The target was a bacterial acyltransferase.

Target sequence: MWLPFYYIRLLWGKAIIKCFGKNIYLSRNIAFLNPRNISIGNNCVLNSGIILDGRGAALRIGNNVDIAQDVNVWTQEHDTMSCDHRLHSAAVIINANVWIASRAIILPGVTIGEGAVIAAGAVVTKNVEPFSIVAGVPAKKIGMRNDNLNYILNYKPFFE

Starting minibinder sequence: GEISLDELERLLRRLLDDFLDDDLEVRMSFSPSPPPPPSGGTPVFSASDDDGDPALSIYKNDDEIVLYHRDGNDVDVIRVRRLR

All structures and all changes in binding described here came from computation, not from measurement.

Step 1 made D22S and D76E in the starting binder, which served as the first template, and the pair was expected to leave affinity about the same. In a binder loop, S22 lacked the backbone hydrogen bond that D22 had made to target R36, and neighboring D23 lost its salt bridge to that arginine. On the binder's fifth strand, the longer E76 kept the salt bridge with target R9 and the contact with target F5, and also lay against the R9 side chain. Neither mutation was kept.

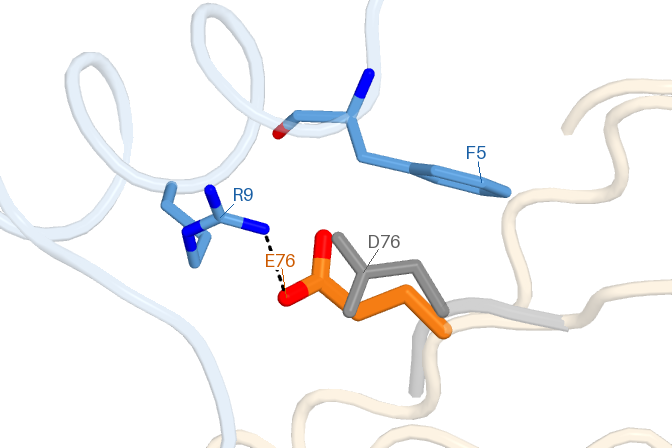
D76E beside target F5 and R9, with the old side chain in gray, the new one in orange and target residues in blue. These views use one predicted model apiece and draw its polar contacts as dashes; the text counts only contacts that most of the models share.

Step 2 tried D50A and S57L, with no appreciable change in expected affinity. Binder D50, in a loop, had only grazed target M1, and alanine made no lasting contact. Position 57, on the third strand, did not engage the target as either serine or leucine, so the added hydrophobic surface apparently had no partner. The template stayed as it was.

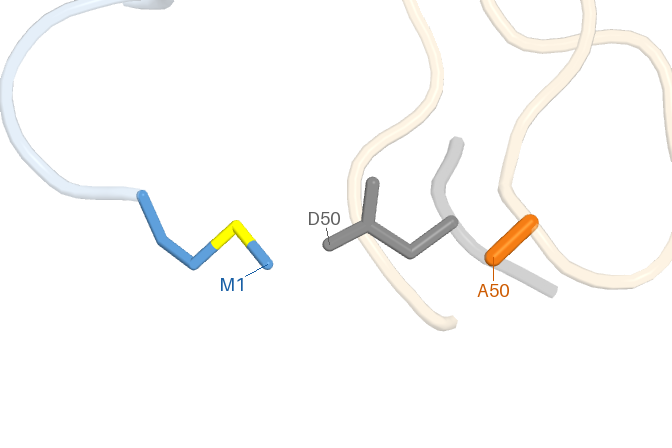
D50A near target M1.

In step 3, L20A and H69F were expected to reduce affinity and were discarded. H69, on the binder's fourth strand, had rested against target L3, P4, F5 and I8 while hydrogen bonding to the L3 backbone. Phenylalanine kept the packing but had no polar atom in its ring to make that bond. In the loop, A20 traded leucine's light contacts for a backbone hydrogen bond to target R36, while binder D23 lost its salt bridge there. Either site could have been responsible.

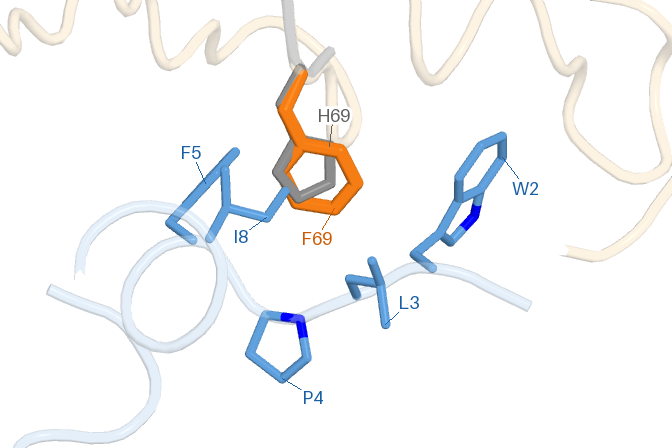
H69F among target W2, L3, P4, F5 and I8.

Step 4 combined D22E with L24M, which was also expected to reduce affinity, so the template was retained. Binder E22 only brushed target N34 and lacked the backbone bond to R36, though a similar loss had been tolerated in step 1. On the first strand, M24 kept its backbone pairing with target N34 and reached P35, but a second hydrogen bond to N34 disappeared. Binder V26 also lost contact with target F32, suggesting that the strand sat less snugly.

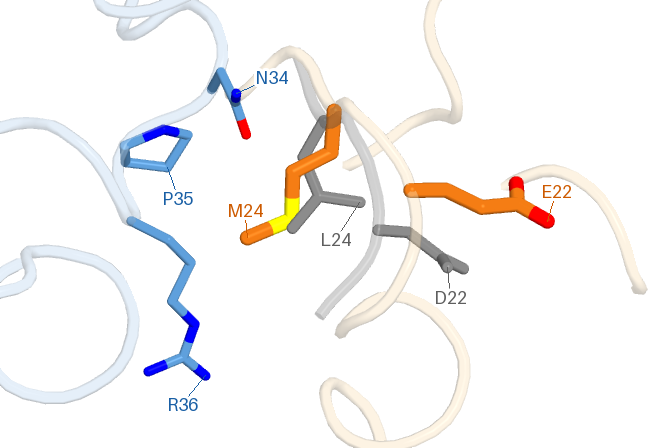
L24M and D22E beside target N34, P35 and R36.

Step 5 introduced I3V and L16M. Expected affinity fell, and both were dropped. The shorter valine in the binder's opening loop no longer reached target M1. On the binder's helix, L16 had touched both W12 and I16 of the target, whereas methionine touched only I16. The branched leucine may have filled this hydrophobic patch better than a slender, flexible chain, although the two mutations were not separated.

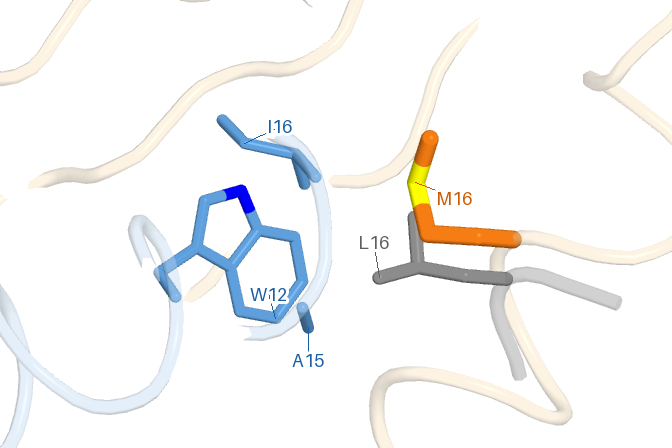
L16M near target W12, A15 and I16.

Step 6, with V26E and I78T, was expected to reduce affinity sharply and was not carried forward. V26, on the binder's first strand, had sat against target I16, F32 and P35. Glutamate preserved the backbone pairing with F32 but lost P35 and put a charge among nonpolar side chains. On the fifth strand, the smaller, more polar T78 kept target W12 but gave up I8 and R9, and binder M28 lost W12. Stripping water from polar groups without supplying partners is costly, which probably contributed.

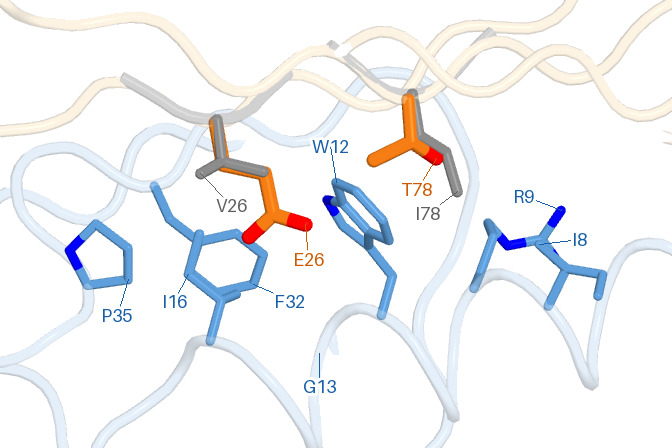
V26E and I78T with target I8, R9, W12, G13, I16, F32 and P35.

Step 7 paired L12I with V75T. This was expected to enhance affinity, and the design became the template. On the binder's helix, isoleucine kept leucine's contact with target W12 and added L11, while position 75, on the fifth strand, had no steady contact before or after. Binder D71 and D76 formed salt bridges with target R28, and binder H69 lost its hold on target L3. The benefit may have come from helix packing or from this wider rearrangement.

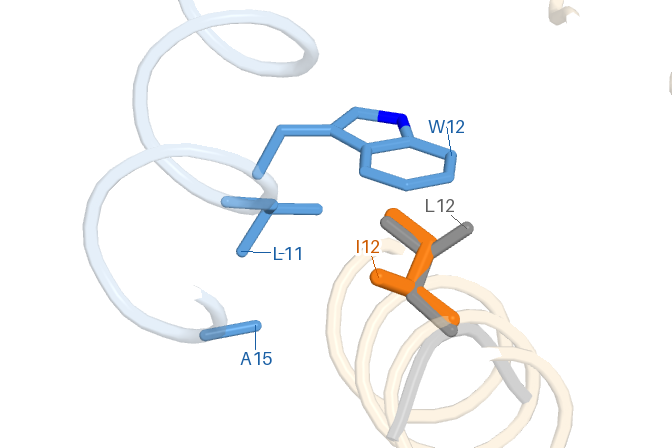
L12I against target L11, W12 and A15.

For step 8, I3L and D23S were expected to reduce affinity, leaving the template in place. Binder position 3 went from a faint contact with target L3 to none. In the loop before the first strand, binder D23 had hydrogen bonded to target N34 and formed a salt bridge with R36; serine merely touched N34. The flanking binder residues D22 and L24 each lost a hydrogen bond too. Removing a negative charge near R36 was a plausible cause, though I3L could not be ruled out.

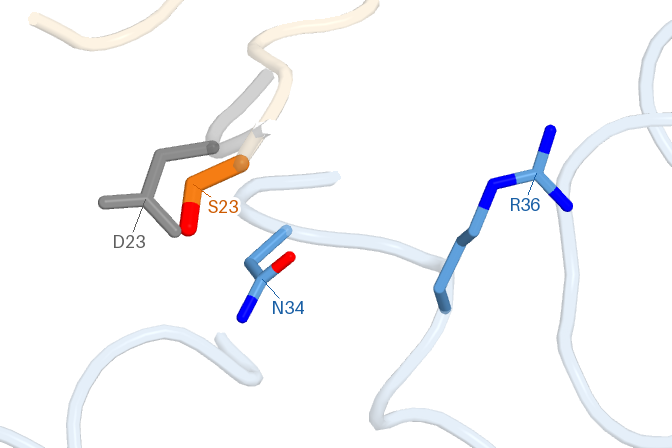
D23S beside target N34 and R36.

Step 9 placed V26I and S29Q on the binder's first strand, and expected affinity hardly moved. Isoleucine kept target I16, F32 and the backbone pairing, exchanging P35 for W12. The pocket therefore seemed to accept a slightly larger hydrophobic side chain. Binder Q29, like serine, only skimmed target N29. Neither mutation was adopted.

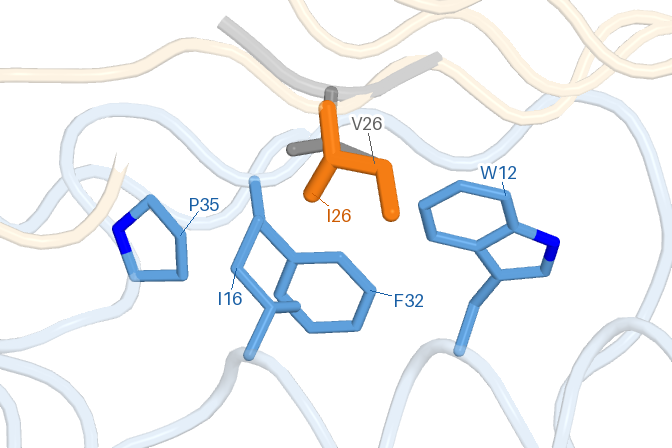
V26I among target W12, I16, F32 and P35.

Step 10 made I3E and L16W, which were expected to reduce affinity greatly and were rejected. Binder E3 had no steady contact. Binder L16 had fitted against target W12, A15 and I16, but tryptophan kept only I16 and reached toward P35. Both binder salt bridges to target R28 also vanished. The large ring may have been too bulky for the space beside the helix, consistent with leucine fitting best, although position 3 had changed alongside it both here and in step 5.

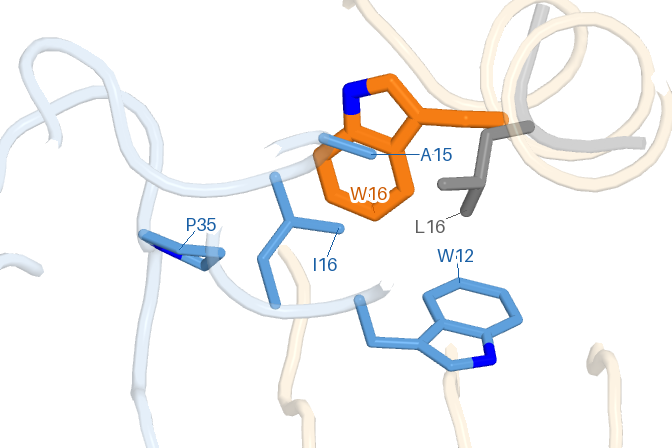
L16W near target W12, A15, I16 and P35.

In step 11, L67Q and D76E were expected to enhance affinity, and both entered the template. L67, on the binder's fourth strand, had packed against target F5, I8 and W12. Glutamine gave up the first two but stayed against W12 and hydrogen bonded to it, a chemistry that suits the NH of a tryptophan ring. Binder E76 kept target F5 and switched its salt bridge from R28 to R9. D76E had brought no gain in step 1, which hinted at a role for Q67, but the template and partner mutation had differed.

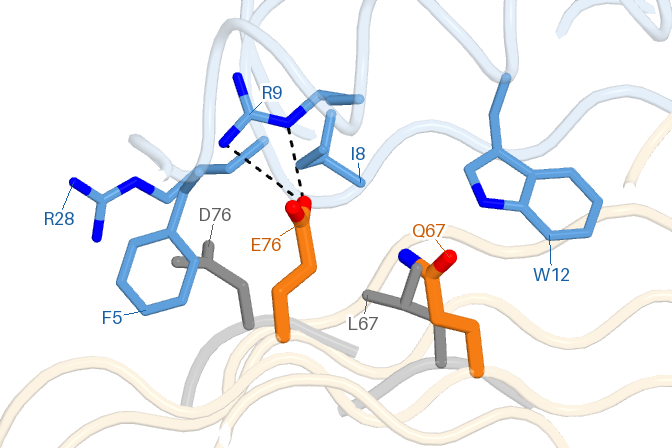
D76E and L67Q with target F5, I8, R9, W12 and R28.

Step 12 added A47L and P54N. Expected affinity rose, making this the new template. Neither original residue, on the binder's second and third strands respectively, had held a steady contact. Both replacements packed against target W2, probably covering more of its broad aromatic ring and extending the interface. Several contacts lost in step 11 also returned, including binder L16 with target W12 and binder D23 with target R36.

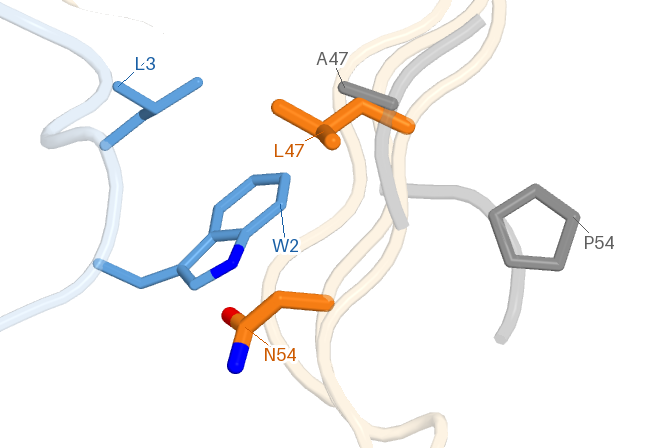
A47L and P54N around target W2 and L3.

Step 13 tested S48K and D49S, which were expected to have little effect on affinity. At the end of the binder's second strand, K48 only grazed target W2, as serine had. In the adjoining loop, S49 touched W2 just as aspartate had. With the contacts unaltered, charge did not appear important here, and the template was unchanged.

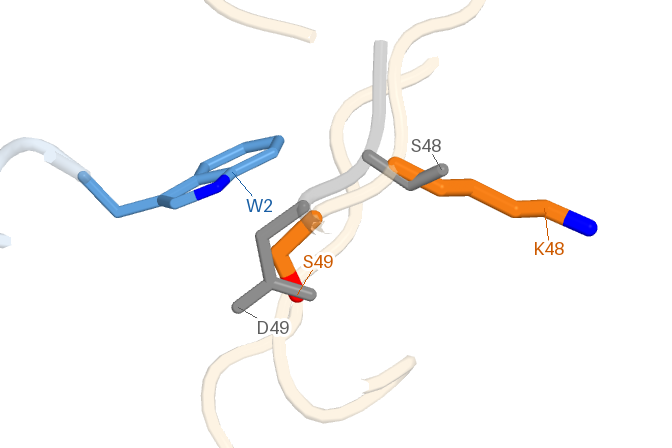
D49S and S48K next to target W2.

With L5A and D23E in step 14, expected affinity again stayed level, and neither was retained. On the binder's helix, the small A5 settled against target L3 and Y7, replacing leucine's glancing contacts. Binder E23 touched target N34 but lost both the hydrogen bond and the R36 salt bridge. Those bonds alone thus seemed not to explain step 8. Keeping the negative charge may have helped, or new contacts between binder L20 and target R36 may have compensated.

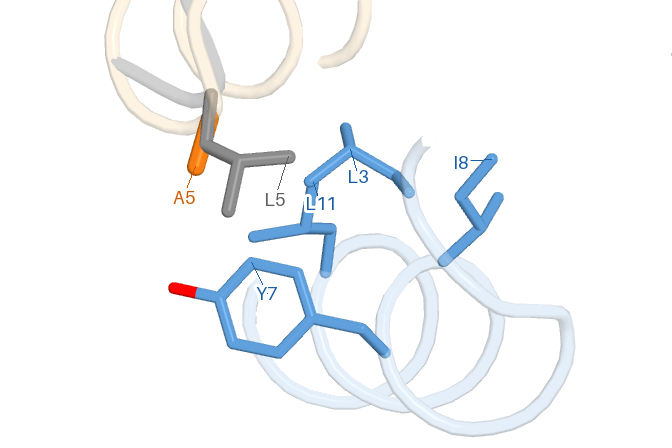
L5A near target L3, Y7, I8 and L11.

Step 15 made L20K and S29T, with no meaningful shift in expected affinity. Binder L20 had only lightly touched target A15, I16 and R36, and lysine made no lasting contact. Binder T29 stayed at the fringe of target N29. Both positions appeared peripheral, and the template was kept.

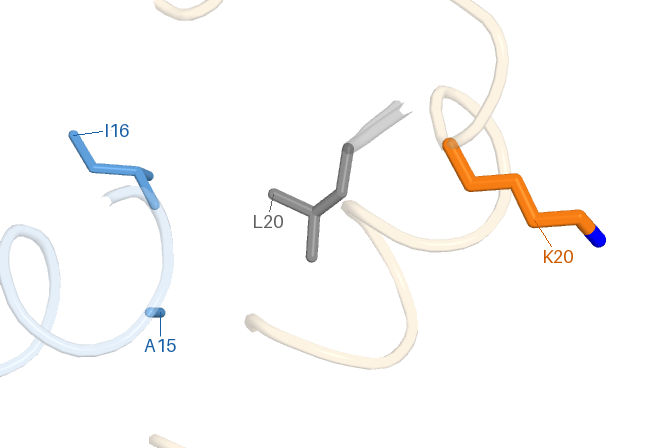
L20K near target A15 and I16.

Step 16 lengthened two binder aspartates, D23E and D71E. The pair was expected to leave affinity essentially unchanged and was not adopted. E23 again lost its polar bonds to target N34 and R36. On the fourth strand, E71 kept target F5, reached W2 and hydrogen bonded to the L3 backbone. Gains at one edge of the interface may have offset losses at the other.

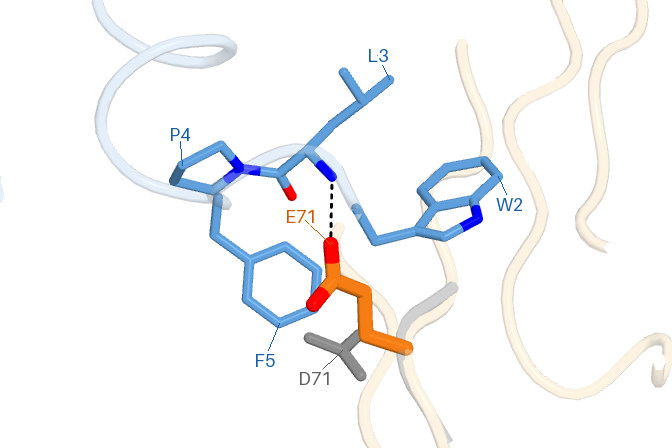
D71E beside target W2, L3, P4 and F5.

The best design was the template from step 12, carrying L12I, A47L, P54N, L67Q, V75T and D76E. It had a confidently predicted interface and was expected to bind far more tightly than the starting binder.

Final sequence: GEISLDELERLIRRLLDDFLDDDLEVRMSFSPSPPPPPSGGTPVFSLSDDDGDNALSIYKNDDEIVQYHRDGNDTEVIRVRRLR

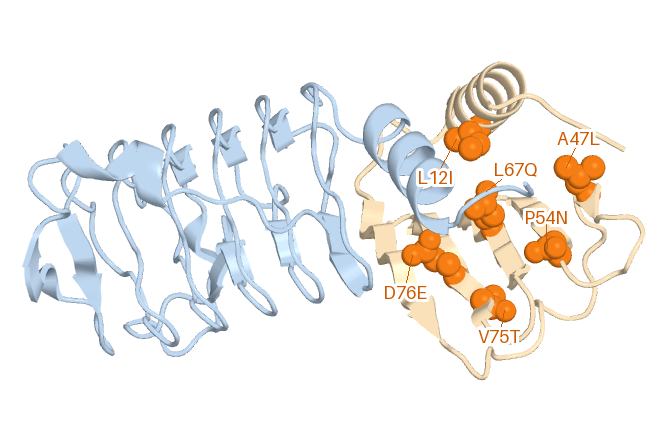
The final complex, with the target in pale blue, the binder in pale orange and side chains that differ from the start as orange spheres.

Overall, the predictions favored a binder that surrounded target W12 and paired its first strand with the target backbone at N29, I30, F32 and N34. Binder I12, L16, M28, I78 and V80 supplied hydrophobic packing around W12, while Q67 added a hydrogen bond. Position 26 suited valine or isoleucine against target I16 and F32. Around this core, the favored design covered target W2 with L47 and N54, offered H69 to the target L3 backbone, and placed acidic residues at 76 and 23, near target R9 and R36. Binder positions 20, 29, 48, 49, 50 and 57 appeared more tolerant.

The predictions most strongly disfavored a charge at binder position 26 together with a small polar residue at 78, and a bulky ring at 16 together with an acid at 3. Methionine at 16 or 24, phenylalanine at 69, serine at 23 and the other replacements of I3 also appeared in designs with lower expected affinity. Because mutations always came in pairs, these preferences were firmer for the combinations than for any single residue.